# An antibody Fv against a Natrialbaceae metal-binding protein

The target was a metal-binding protein from Natrialbaceae: MRSQEYVQLHALLEEIRSTVDGDQYMTDAFAAYDTQPIRPAHVHRSKADHRRAIFLLLAGIRDTIDARTTAEVAARY

The starting Fv, numbered sequentially along its heavy (H:) and light (L:) chains, was: VH: EVQLVQSGAEVKKPGSSVKVSCKASGYDFIYYYMHWVRQAPGQGLEWIGEIGPFLGLAKYNQKFKDRATLTVDKSTSTAYMELSSLRSEDTAVYYCARSERGYRYSYLPVWGQGTLVTVSS VL: DIQMTQSPSSVSASVGDRVTITCKASQSISSYLAWYQQKPGKSPKLLIYKAGNLASGVPSRFSDSGSGTDFTLTISSLQPEDFATYFCQQYYSRRLTFGGGTKVEIK

All structures and binding effects described here were predicted by computer, and none was measured.

## The heavy-chain loops along the target helix

Trial 1 made H:R101F/H:R104E. H:R101 had touched target R39, A41 and H42, while H:R104 lay against target M26, near the like-charged R17. Predicted affinity held about level, and the starting design remained the template. The phenylalanine settled against target A11, E14, E15 and P40, and the glutamate paired with R39, but H:Y103 lost packing, perhaps cancelling any benefit.

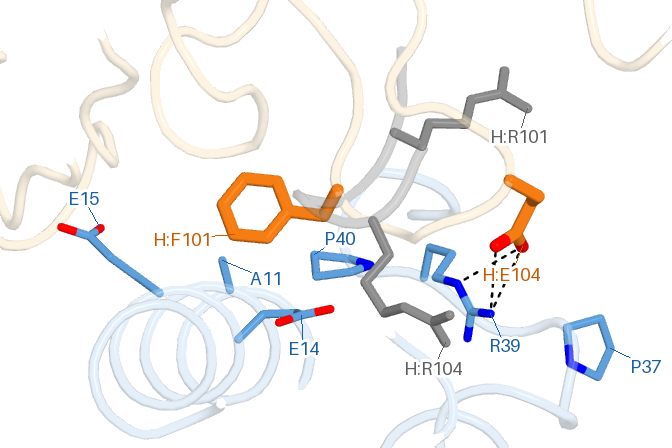
H:R101F/H:R104E near target E14, R39 and P40, with old side chains in gray, new in orange and the target in blue. Throughout, dashed lines are the polar contacts of just the one model drawn; some don't hold up in repeat predictions, and the text doesn't count them.

Trial 2 tried H:Y33P/H:L55H/H:R104F. H:Y33 had grazed target E14, E15 and S18, H:L55 had rested on L12 and E15, and H:R104 on M26. Predicted affinity fell steeply. No reliable pose emerged, so contacts could not explain why.

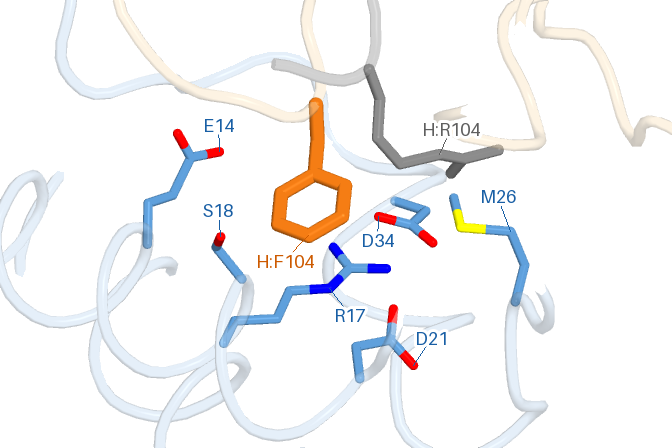
H:R104F with target R17, D21 and M26.

Trial 3 combined H:P53V/H:L57I/L:R94G. Both heavy-chain residues had only skimmed target E15, whereas L:R94 hydrogen-bonded to the backbone of S18 and D23. The variant roughly matched the template in silico. Glycine gave up those bonds, but H:I57 leaned on target T19 and H:Y33 engaged E14 and S18, which may have compensated.

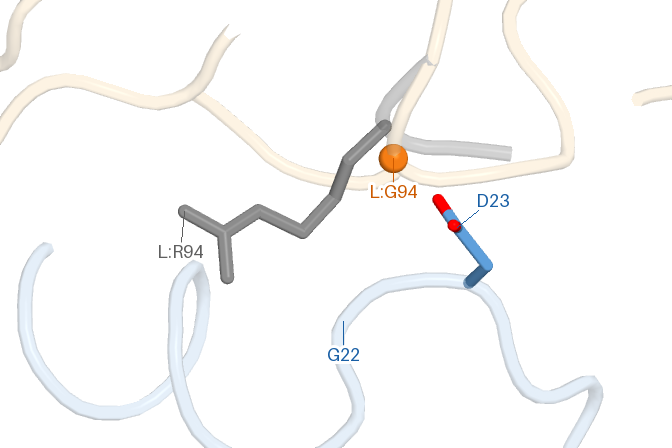
L:R94G beside target G22 and D23, with the old binder overlaid on the new pose.

In trial 4, H:K59I/H:R101K replaced a lysine salt-bridged to target D23 and an arginine hydrogen-bonded to H42. The result was a large predicted loss. The binder could not be placed confidently, though removing the charge partner of D23 was a plausible contributor.

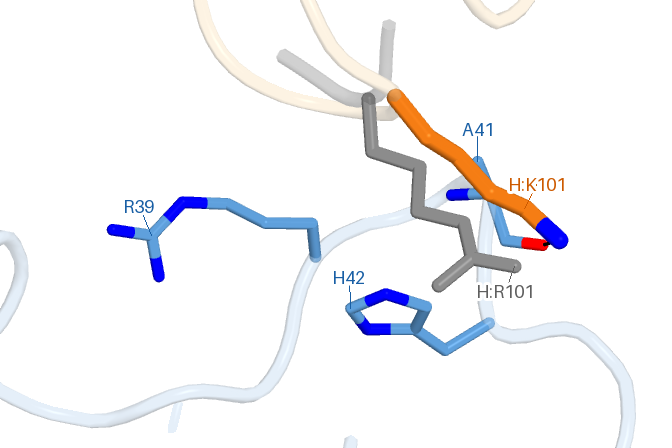
H:R101K with target R39, A41 and H42.

Trial 5 made H:P53S/H:L57I in CDR-H2, where the proline had brushed target E15 and the leucine E15 and T19. Predicted affinity rose, and this design became the template. H:I57 now packed against both residues and made a backbone hydrogen bond to E15. Serine added little contact itself, but replacing the rigid proline may have let the loop settle around the glutamate.

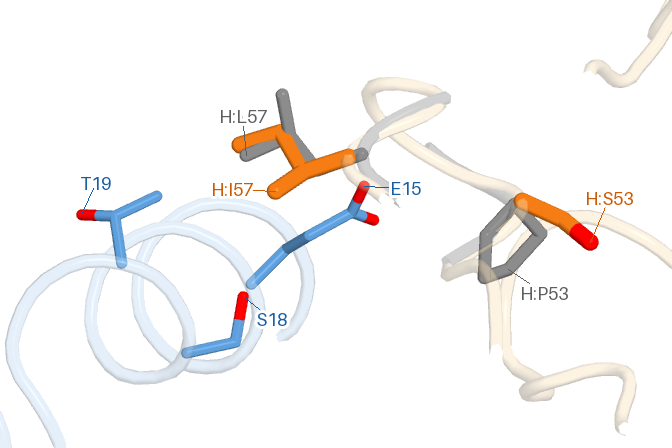
H:P53S/H:L57I near target E15, S18 and T19.

## CDR-H3, CDR-L3 and their neighbours

Trial 6 introduced H:Y103S/L:R94S. The tyrosine had covered target E14, R17, S18 and D21, and the arginine had held S18 and D23. The pair was predicted to weaken binding. H:S103 scarcely reached D21, L:S94 had no lasting contact, and the H:K59 salt bridge disappeared. Serine was probably too small to replace the ring.

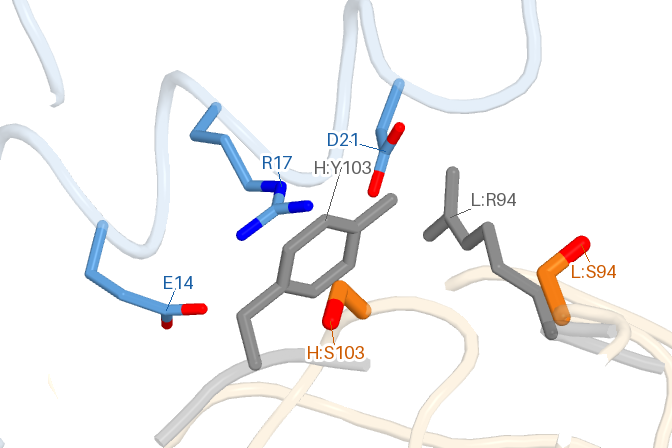
H:Y103S/L:R94S with target E14, R17 and D21, the old binder overlaid on the new pose.

Trial 7 tested H:L55Y/H:R104H. The leucine had sat on target L12 and E15, and in this template the arginine paired with D21 and touched Y25, still close to R17. The variant underperformed badly in silico. Its pose was uncertain, so crowding by the tyrosine and loss of the salt bridge were only possible explanations.

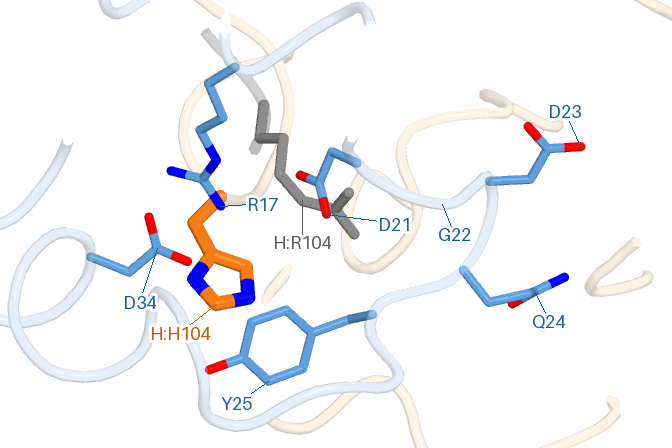
H:R104H laid onto the template's pose, near target R17, D21 and Y25.

Trial 8 brought together H:S53G/H:F54Y/L:R95Y. The serine had skimmed target E15, the phenylalanine had lain across Q8, A11 and L12, and the arginine had formed a salt bridge with D23. Predicted affinity fell sharply. H:Y54 kept the same contacts, L:Y95 hydrogen-bonded to D23, and H:Y105 lost its packing on target D34. The missing charge pair, a hydroxyl on a largely nonpolar patch or a looser loop could each have contributed.

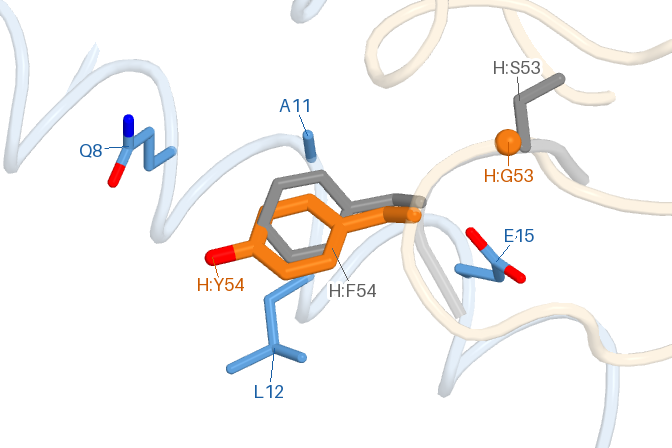
H:S53G/H:F54Y with target Q8, A11, L12 and E15.

In trial 9, H:Y105V/L:Y92M replaced two tyrosines that touched target Y25, the first also hydrogen-bonding to D34. A predicted loss followed. The valine moved to target R39 and the methionine to M26, while H:Y103 let go of E14. Giving up aromatic packing around Y25 may have unsettled CDR-H3.

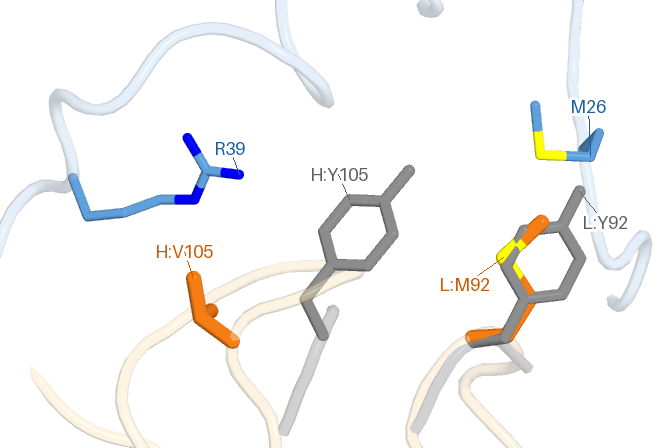
H:Y105V/L:Y92M near target M26 and R39, with the old binder overlaid on the new pose.

Trial 10 made H:R104L/H:Y105E/L:R94D, at residues that had engaged target D21 and Y25, Y25 and D34, and S18 and D23, respectively. The edits were predicted to diminish binding greatly. No dependable pose was found, but such a swing toward negative charge probably suited this acidic surface poorly.

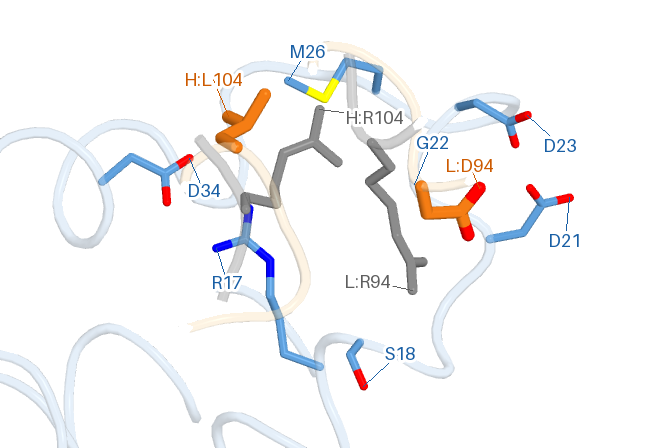
H:R104L/L:R94D with target R17, S18, D21 and D23.

Trial 11 combined H:Y33F/H:I57L/H:R104G. The tyrosine had grazed target E14 and E15, the isoleucine had held E15 and T19, and the arginine had paired with D21 beside R17. This design outperformed the template in silico and took its place. H:F33 packed against E15 and S18, and H:L57 kept the isoleucine's contacts. Glycine hardly touched the target, but H:Y103 now reached Y25 and H:Y105 gained a backbone hydrogen bond to it. Closer ring packing and removal of a bulky positive group near R17 may both have helped.

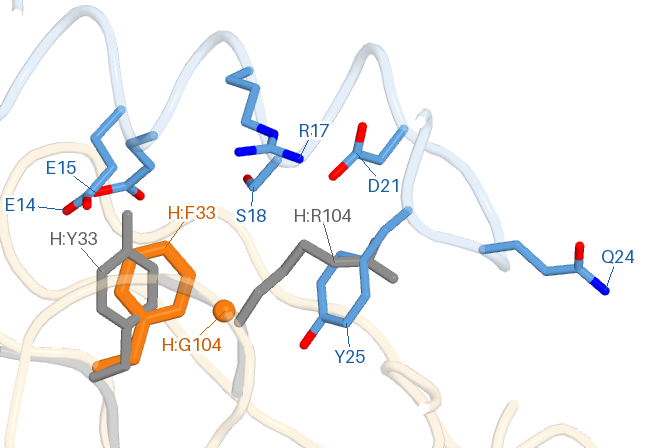
H:Y33F/H:R104G near target E15, R17, S18 and Y25.

## The periphery and the aromatic contacts

Trial 12 tried H:A58T/L:S31N/L:A55Q, at positions with no persistent target contact. Predicted affinity fell a long way. The new residues also stayed off the target, yet H:Y105 left target Y25 for R39, suggesting an indirect effect.

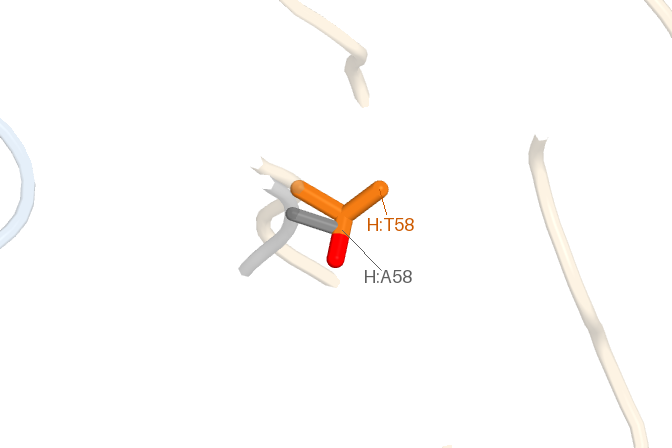
H:A58T, with no target residue close enough to draw.

Trial 13 made H:Y31W/H:Y103G/H:S106T. H:Y31 had nestled among target V7, Q8, A11, P40, A41 and V43, H:Y103 had stretched from E14 to Y25, and H:S106 had brushed Y25. The predicted loss was large. Tryptophan kept most of its patch, missing P40, but glycine surrendered nearly everything, and H:G56 and H:L57 lost their bonds to E15. Removing the H:Y103 ring was a likely cause, though it was not tested alone.

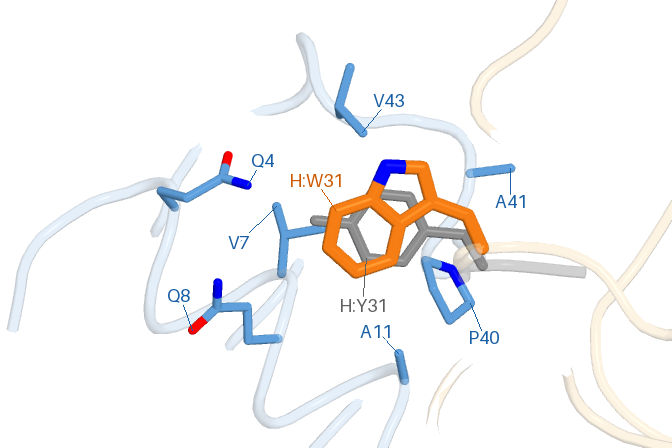
H:Y31W among target V7, Q8, A11, P40, A41 and V43.

Trial 14 applied H:A58T/L:A55Q, replacing two alanines that lacked steady target contacts. These edits were predicted to weaken binding severely. Neither new residue engaged the target, and H:Y105 again lost its backbone bond to Y25. The loss thus did not require L:S31N, but direct contacts left it unexplained.

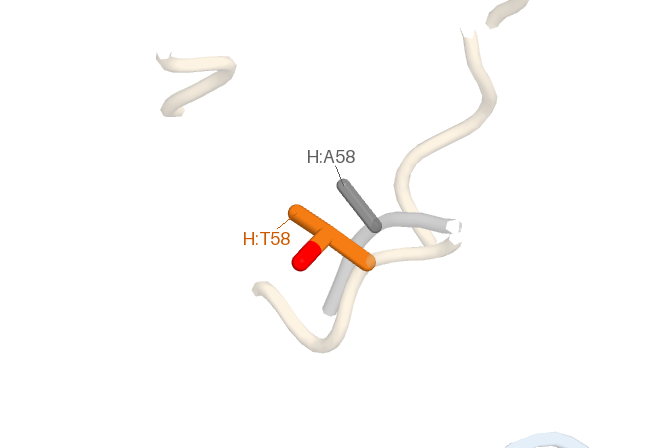
H:A58T, with no target residue within drawing range.

In trial 15, H:Y103S/H:Y105G/H:P109F changed the tyrosine spanning target E14 to Y25, the tyrosine bonded to Y25, and a proline without a target partner. The variant underperformed by a wide margin in silico. Serine touched only E14 and R39, and the other two made no stable contact. Stripping both rings probably removed much of this loop's grip.

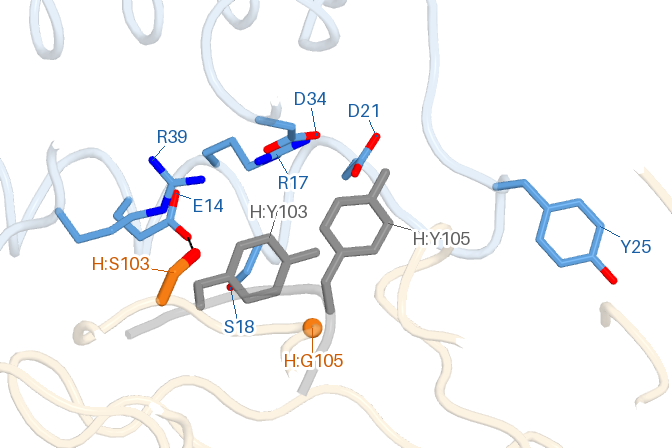
H:Y103S/H:Y105G with target E14, D21, Y25 and R39.

## Around the target loop at R39 and A41

Trial 16 tested H:Y32D/H:F33Y, where the tyrosine had rested on target A41 and the phenylalanine on E15 and S18. Predicted affinity fell. The aspartate hardly reached A41, while H:Y33 traded the phenylalanine's packing for contact with E14 and hydrogen bonds to E14 and S18. Those polar bonds apparently did not repay the lost packing.

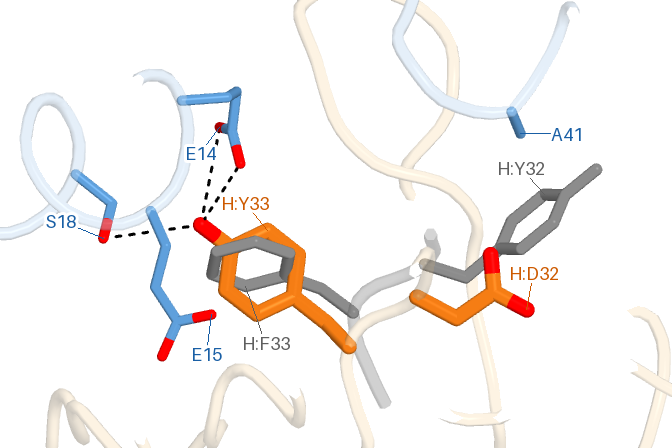
H:Y32D/H:F33Y near target E14, E15, S18 and A41.

Trial 17 made H:R101Y/L:R94Q. The first arginine had lain against target R39 despite their like charges, and the second had bonded to the backbone of S18 and G22. The pair was predicted to diminish binding. H:Y101 packed against R39 and H42, but L:Q94 made only a backbone bond to D23, and CDR-H3 loosened around Y25. These losses may have outweighed any relief of repulsion.

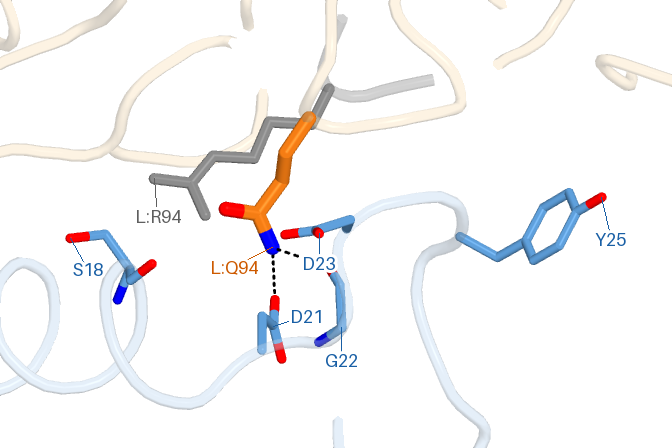
L:R94Q with target S18, G22, D23 and Y25.

Trial 18 introduced H:G102P/L:Y92L, at residues that had lightly touched target E14 and Y25, respectively. The outcome was a predicted loss. Proline reached target R39 and P40 and leucine stayed marginal, while H:Y103 lost its backbone bond to E14 and its packing on D21. A stiffer backbone may have displaced that tyrosine.

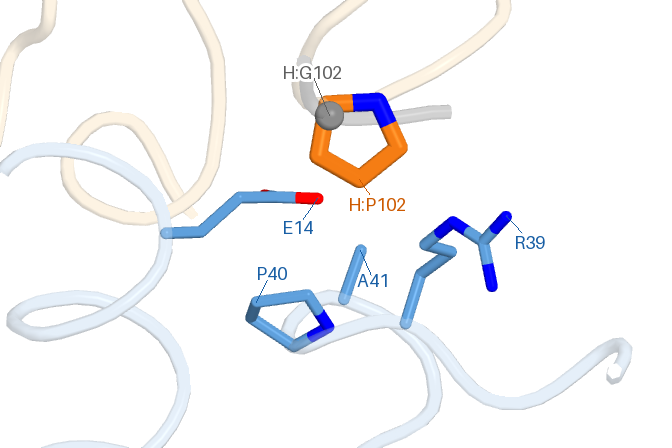
H:G102P near target E14, R39, P40 and A41.

## The whole interface

The best design came from trial 11 and carried H:Y33F/H:P53S/H:R104G, with H:L57 restored. It far outperformed the starting Fv in silico, and its interface was modelled with confidence.

Its sequence was: VH: EVQLVQSGAEVKKPGSSVKVSCKASGYDFIYYFMHWVRQAPGQGLEWIGEIGSFLGLAKYNQKFKDRATLTVDKSTSTAYMELSSLRSEDTAVYYCARSERGYGYSYLPVWGQGTLVTVSS VL: DIQMTQSPSSVSASVGDRVTITCKASQSISSYLAWYQQKPGKSPKLLIYKAGNLASGVPSRFSDSGSGTDFTLTISSLQPEDFATYFCQQYYSRRLTFGGGTKVEIK

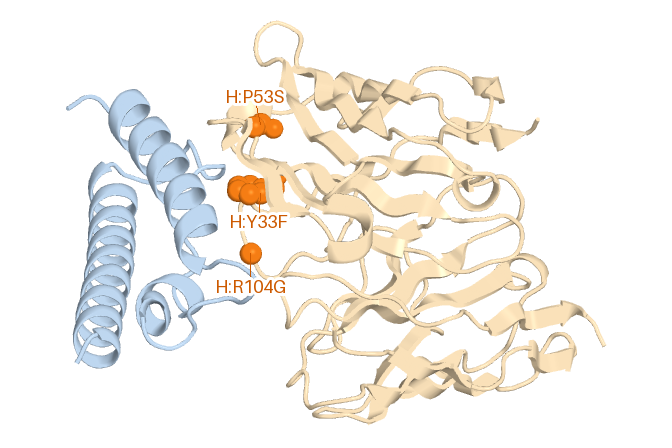
The final complex, with the target in pale blue, the binder in pale orange and side chains changed from the start as orange spheres.

The predictions favored aromatic side chains along the target helix and its neighbouring loops: H:Y31 on the patch around V7 and A41, H:Y32 on A41, H:F54 on A11 and L12, H:F33 on E15 and S18, H:Y103 across E14 to D21, and H:Y105 on Y25. They also favored a CDR-H2 backbone wrapped around target E15, with serine at H:53 and aliphatic residues at H:55 and H:57. Positive charge fitted where it had a partner, as with H:K59 at target D23 and L:R94 at the backbone of S18 and G22, while the best design had glycine at H:104, near target R17.

The predictions argued against shrinking the CDR-H3 tyrosines, putting rings or leucine at H:104, adding prolines to contact loops, removing the charge partners of target D23, and assuming that positions such as H:A58 and L:A55 were free to change. Because every trial combined edits, these preferences remained inferences at any single position.